# Side-chain changes in a minibinder for a MarR-type domain

The target is an HTH marR-type domain-containing protein from Thiotrichaceae.

Target sequence: MPTKPNRKPEIGISSIEADIFKQANQYSDETLAEINQLLMIWGMTALQHSALRVIYVHDKEDVGLPSGEIGKHLITRVPDVTRLLDRMAEKKWLIRERDKNNRRVVRTRLTKIGIELVESTHSSLVKLEQDRLAHMTDREKAELKRLLELAVNHQAD

Starting binder: SLDEPFREFLKVPKAIAENGIKLSQELIRQAQEFLKKLVNGTISPEEAKEFIKRFVEKVKAEQ

Co-folded model of the target and the binder:
Amino acid sequence: MPTKPNRKPEIGISSIEADIFKQANQYSDETLAEINQLLMIWGMTALQHSALRVIYVHDKEDVGLPSGEIGKHLITRVPDVTRLLDRMAEKKWLIRERDKNNRRVVRTRLTKIGIELVESTHSSLVKLEQDRLAHMTDREKAELKRLLELAVNHQAD
Amino acid sequence: SLDEPFREFLKVPKAIAENGIKLSQELIRQAQEFLKKLVNGTISPEEAKEFIKRFVEKVKAEQ
């Protein structure tokens, strides 16, 4: 009697593309876990830090960014950006206000507390990222960066 | 008032991270609760400065 539950051998064969994806994902997951561990003493998650940093970098005039704009810059897809930002506003890290010219739009800007949190965590996060790749030469890091950019922008000319 | 203790305390987790110091879960909890008090203004500046001094001592004692 054939054992239909027998697993298909071709499922065990890994392509170079699959291996690249698995290894990149492992690097990302392990680095993210270390970032979350580092940020615990600041009472912050990696996702919350990412949102703060997005606003810090892109809201240079301190006028606030719309929720959709913040969501677009977050590398990790966030199902409910509004809920994330409301939780952070409860911590007084940011302020959410309706746009004076379009009351359907809610703009989010950093408080002084939010700014100081981004600035106080930055060097520690840079060091963590550098330490993760400290075994690689500058040339190897530059080539990895170039290749990852090429892979991410597969539709780019 | 609380701006100065807040900025002063932020130097502590920065130093901990830069030196690869691992904190007990209890000290992490204490730091998080203290940051909440600073942000919410439910601690006086004098009490905040005393907490920072004792917290640094506790971190050193665990090392």

All structures, and all judgments of whether a change strengthens, weakens or preserves binding, are computed rather than measured.

## Round 1

Upon Leu10→Ala/Leu23→Met in the binder, the complex is predicted to form far less readily. Leu10, in helix 1, lies against target Glu116 and Ser120; alanine leaves both and touches Trp42 instead. In the binder's loop, Met23 preserves the contact with target Ile41. Lost packing at position 10 is a plausible cause, though the changes are not tested separately.

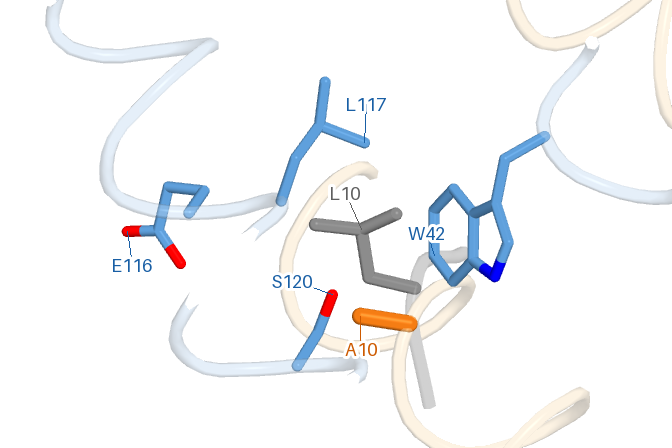
Leu10→Ala near target Trp42, Glu116, Leu117 and Ser120, with the old side chain gray, the new one orange and target residues blue. Here and below, any dashes link polar atoms that lie close in one sampled model; the text follows the consensus of the predictions, so the two can differ.

## Round 2

The Ile28→Val change seems to do little to predicted binding. Both side chains rest on target Met40 from helix 2, so the extra carbon of isoleucine appears dispensable. The starting design remains the current lead.

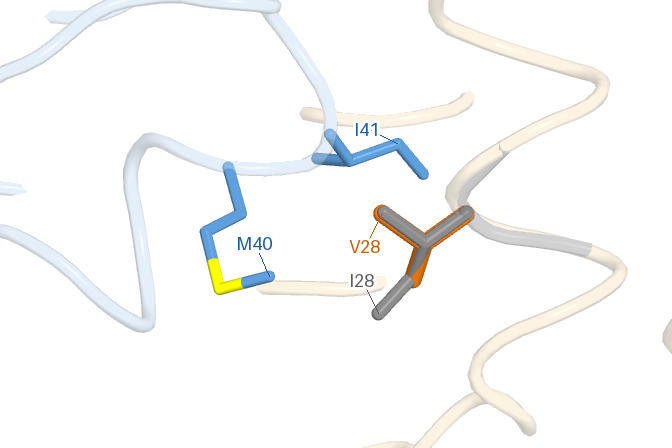
Ile28→Val beside target Met40 and Ile41.

## Round 3

As for Phe6→Ala, the binder is expected to bind far worse. The helix 1 ring covers target Ile113, Glu116 and Leu117, and without it no reliable binding arrangement emerges. A methyl group presumably cannot bury this largely nonpolar patch.

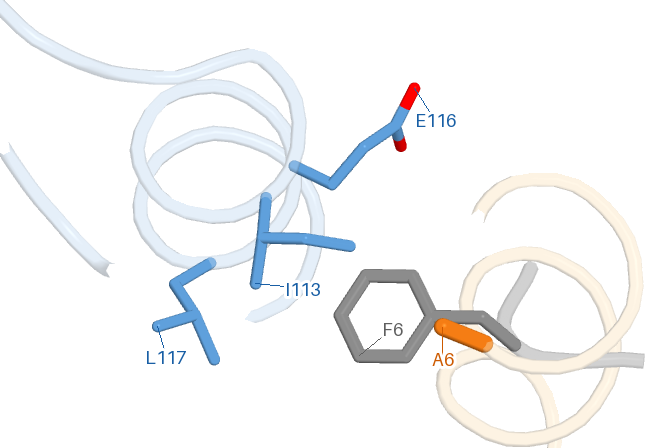
Phe6→Ala with target Ile113, Glu116 and Leu117.

## Round 4

Asp3→Glu/Ala17→Gly, both in helix 1, favors binding in the model. The longer Glu3 retains the salt bridge to target Lys112. Ala17 grazes target Leu38, Trp42 and Ser124; glycine grazes Leu38, Ser124 and Lys127. Nearby, the backbone of binder Lys14 gains a hydrogen bond to target Ser124, and binder Glu18 gains one to Ser123. Removing a methyl may let the helix settle closer, but neither change can be credited alone. This becomes the current lead.

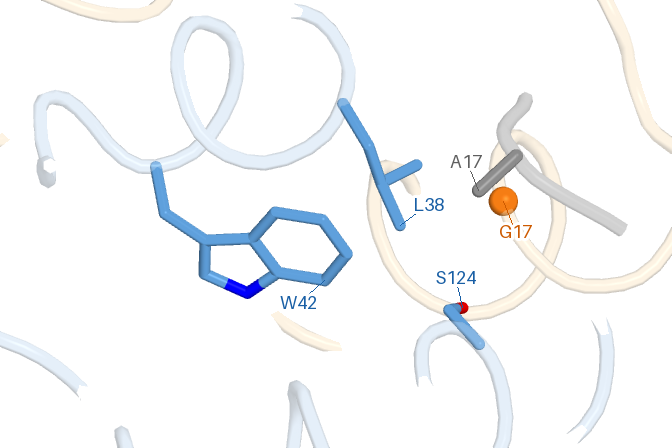
Ala17→Gly near target Leu38, Trp42 and Ser124.

## Round 5

Upon Lys14→Gln/Gln32→Thr, the modelled complex forms less readily. Position 14 keeps its bond to target Ser124, which uses the binder's backbone. In helix 2, Thr32 touches target Ile41 and Gly43 but loses the hydrogen bond that Gln32 makes to the backbone of Met40, probably for lack of reach. The pair is dropped.

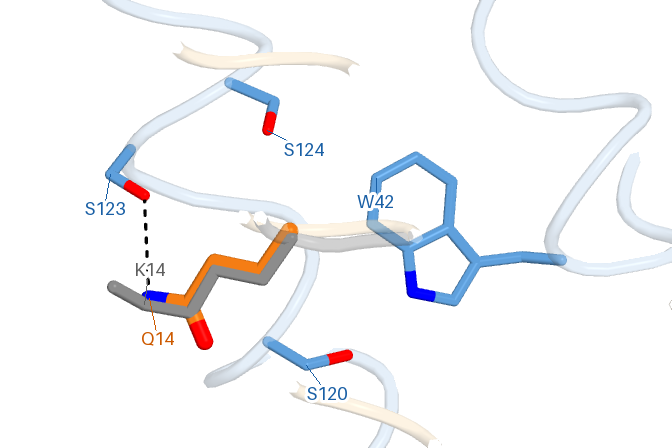
Lys14→Gln near target Trp42, Ser120, Ser123 and Ser124.

## Round 6

The Arg7→Lys/Ile16→Leu change seems to hurt predicted binding severely. In the current lead, these helix 1 residues supply a salt bridge to target Glu116 and packing against Ile41, respectively. The variant cannot be placed on the target with confidence. Charge and hydrophobicity are conserved, so side-chain shape may matter, but the contacts do not reveal which change is responsible.

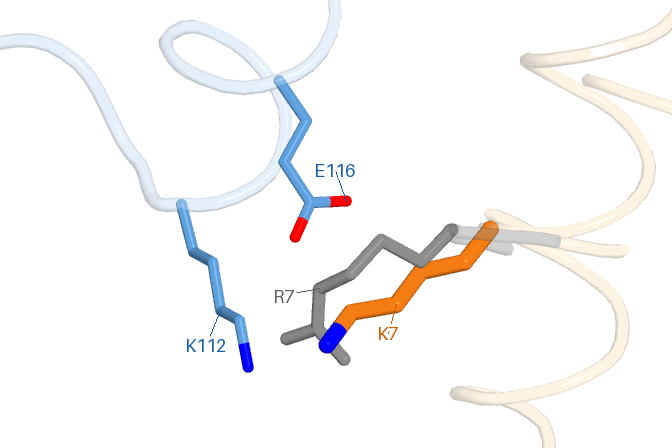
Arg7→Lys with target Lys112 and Glu116.

## Round 7

As for Glu3→Asn/Glu18→Asp, the binder ends up with much weaker predicted binding and sits differently on the target. Neutral Asn3 gives up the salt bridge to target Lys112 and hydrogen-bonds to Lys127. Asp18 has no lasting contact, whereas Glu18 engages target Ser123 and Ser124. Either change could drive the shift, and neither is carried forward from this round.

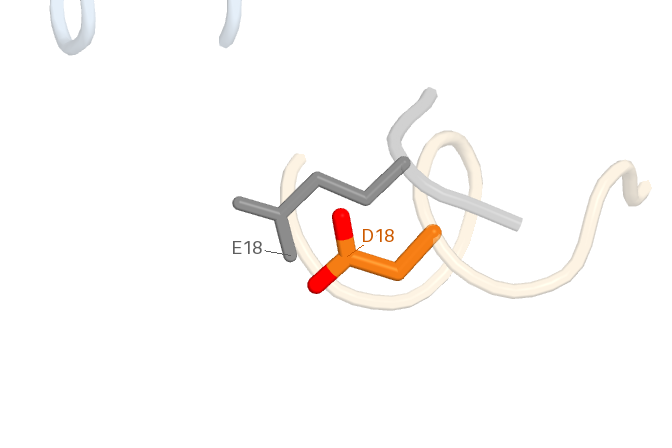
Glu18→Asp, with the old binder laid onto the new pose and no target residue close enough to draw.

## Round 8

Phe6→Lys/Leu10→Lys in helix 1 disfavors binding in the prediction. The original residues together cover target Ile113, Glu116, Leu117 and Ser120. The binder now adopts another orientation, in which neither lysine holds a contact. Burying charged groups on this surface is probably costly, even with Glu116 nearby.

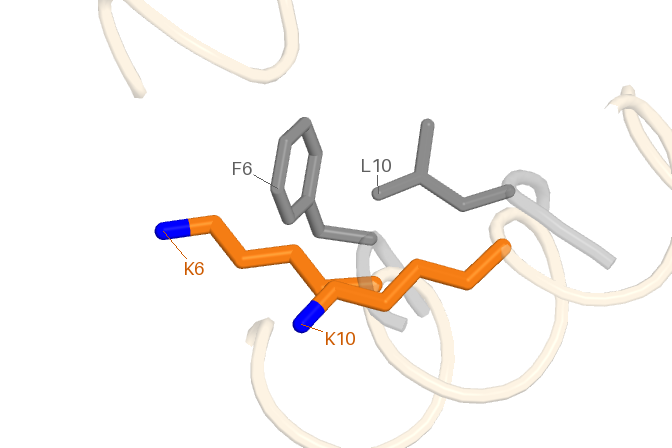
Phe6→Lys/Leu10→Lys, with the old binder laid onto the new pose and no target residue within drawing range.

## Round 9

Upon Glu18→Asp alone, the complex is computed to form more readily. Glu18 hydrogen-bonds to target Ser123 through its side chain and to Ser124 through its backbone. Aspartate retains these bonds and adds bonds to the side chain and backbone of Ser124, suggesting that the shorter carboxylate fits the serines better. This becomes the current lead, and it implicates Glu3→Asn, alone or in combination, in the loss of round 7.

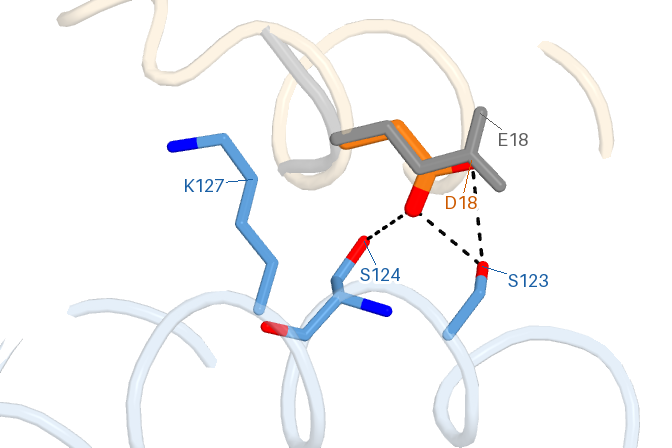
Glu18→Asp beside target Ser123, Ser124 and Lys127.

## Round 10

The Phe6→Ile/Gly17→Phe change seems to do great harm to modelled binding. Ile6 keeps target Ile113 but loses Glu116 and Leu117. Phe17 presses against target Leu38, Ser124, Lys127 and Leu128, where glycine has only glancing contact. Meanwhile, binder Lys14 loses its bond to Ser124, Asp18 its bond to Ser123, and Ile16 its packing on Ile41. The new ring may prop helix 1 away from the target, compounding the loss at position 6.

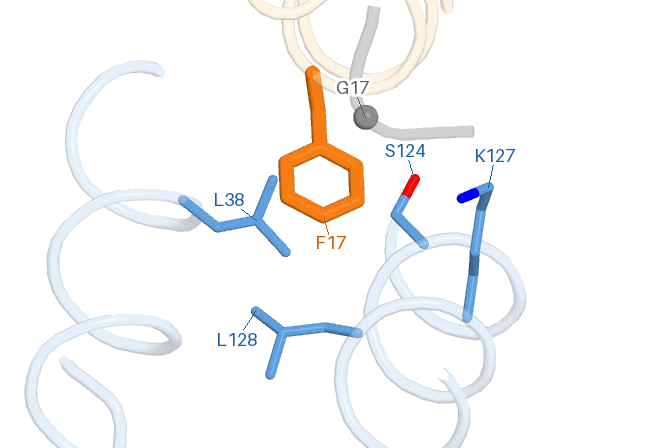
Gly17→Phe among target Leu38, Ser124, Lys127 and Leu128.

## Round 11

As for Gly17→Lys/Gln32→His, the binder is predicted to bind far worse, and no dependable complex is found. Lysine may crowd the site and bring like charge near target Lys127. Histidine may be unable to reproduce the bond from Gln32 to the target's Met40 backbone. Their contributions cannot be separated.

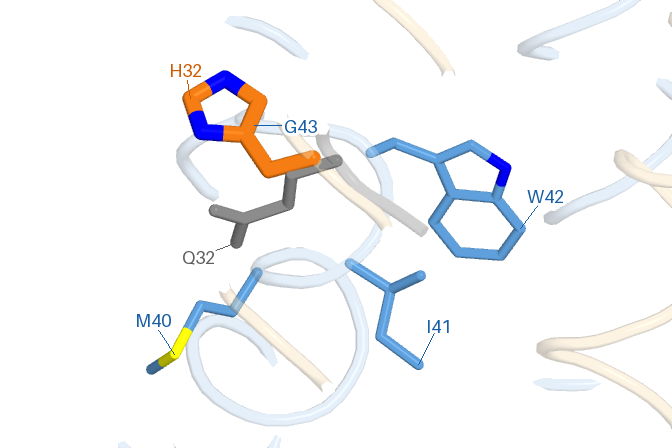
Gln32→His near target Met40, Ile41, Trp42 and Gly43.

## Round 12

Glu3→Leu/Ala31→Val at the binder's interface strongly disfavors computed binding. Leucine cannot form the salt bridge to target Lys112 and lies instead against Asp131 and Ala134. In helix 2, Val31 packs against target Ile41, which alanine only brushes, but binder Ile16 loses that same partner. As with Asn3, the result is consistent with a need for negative charge at position 3, though valine may also contribute.

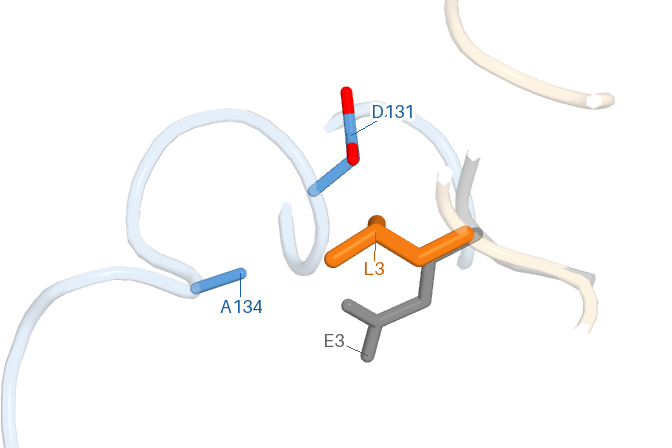
Glu3→Leu near target Asp131 and Ala134, with the old binder laid onto the new pose.

## Round 13

Upon Phe6→Val/Gln25→Asn, the complex is expected to form less readily. Val6 makes no stable contact with the patch around target Ile113, and Asn25, in helix 2, loses glutamine's faint contacts with target Gln37 and Met40. Binder Glu3 still touches Lys112, but without the salt bridge. Given round 3, the missing ring is the likelier cause.

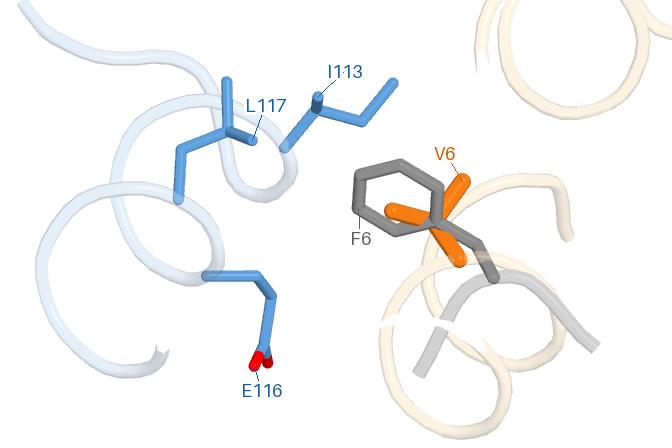
Phe6→Val with target Ile113, Glu116 and Leu117.

## Round 14

The Ile16→Val/Leu35→Phe change seems to leave predicted binding about the same. Val16 still meets target Ile41, and Phe35, in helix 2, takes over leucine's packing on Trp42. Binder Leu10 gains a backbone hydrogen bond to target Ser120, with no evident benefit. Both sites appear to accept some variation in nonpolar size, and the current lead stands.

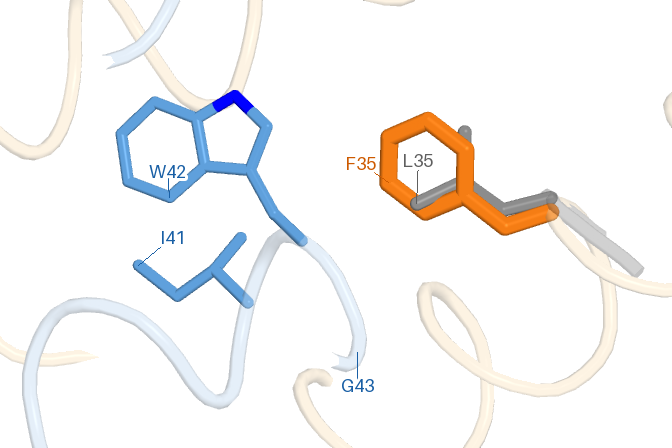
Leu35→Phe beside target Ile41, Trp42 and Gly43.

## Round 15

As for Pro13→Leu/Ala31→Ser, the binder ends up binding better in the model. Leu13 contacts target Ile41 and Trp42, as proline does, but may cover them more fully while restoring a backbone NH to helix 1. Ser31 turns alanine's slight contact with target Ile41 into packing and a hydrogen bond to its backbone. Either could account for the gain, and both enter the current lead.

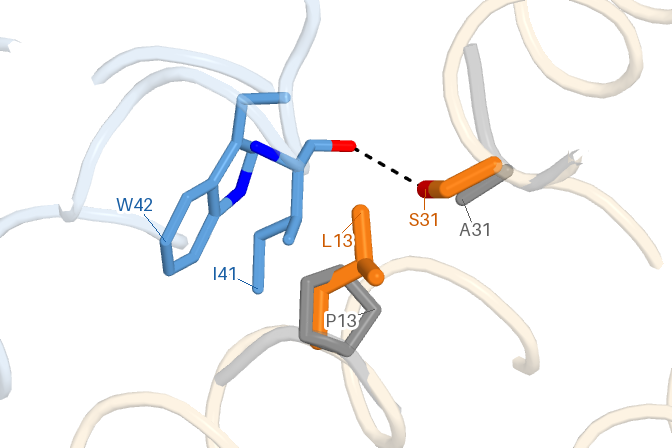
Pro13→Leu/Ala31→Ser with target Ile41 and Trp42.

## Round 16

Gln32→Met/Val39→Ala in helix 2 greatly disfavors predicted binding. Methionine rests on target Met40 but lacks the amide that bonds to its backbone, and Ala39 loses valine's contacts with target Lys92 and Ile113. Helix 1 also rearranges: binder Glu3, Arg7 and Lys14 gain packing, but Glu3 loses its salt bridge and Phe6 leaves target Glu116 and Leu117. Helix 2 may thus help position helix 1. The pair is dropped.

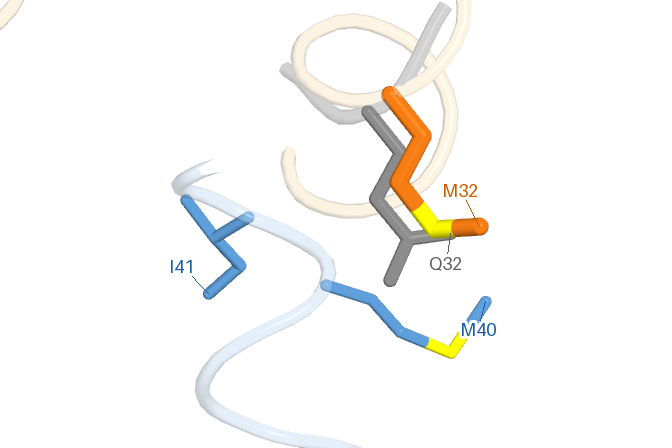
Gln32→Met near target Met40 and Ile41, with the old binder laid onto the new pose.

## What the target wants from a binder

The best design is that of round 15, carrying Asp3→Glu/Pro13→Leu/Ala17→Gly/Glu18→Asp/Ala31→Ser. It has a confidently modelled interface and is predicted to bind far better than the starting design.

Final binder: SLEEPFREFLKVLKAIGDNGIKLSQELIRQSQEFLKKLVNGTISPEEAKEFIKRFVEKVKAEQ

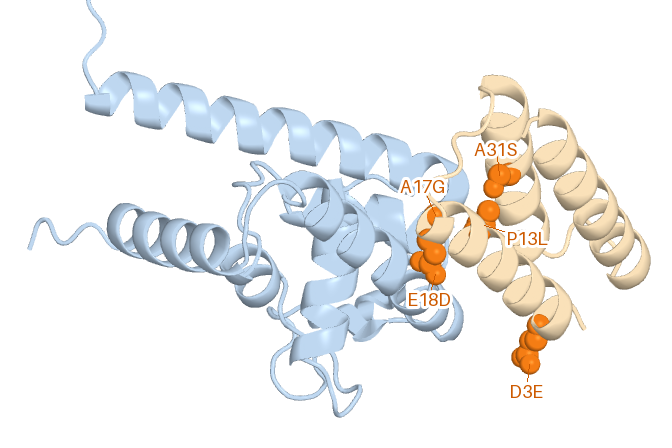
The whole final complex, with the target pale blue, the binder pale orange and side chains that differ from the start as orange spheres.

The predictions favor nonpolar cover for two target surfaces. Binder Phe6 and Leu10 span target Ile113, Glu116, Leu117 and Ser120, with Val39 adjoining at Lys92 and Ile113. Binder Leu13, Ile16, Leu23, Ile28 and Leu35 cover target Met40, Ile41 and Trp42, where valine at 28, or valine at 16 together with phenylalanine at 35, is tolerated.

Around these surfaces, the predictions favor well-placed polar groups: an acid at binder position 3 for target Lys112, Arg7 for Glu116, Asp18 for Ser123 and Ser124, and Ser31 and Gln32 for the backbone of Ile41 and Met40. Binder position 17 appears best kept very small.

They argue against smaller or charged residues at binder positions 6 and 10, bulk at 17, and loss of the acid at 3 or the amide at 32. Of these preferences, only those for Phe6 and Asp18 rest on single changes; the rest are inferred from paired changes and modelled contacts.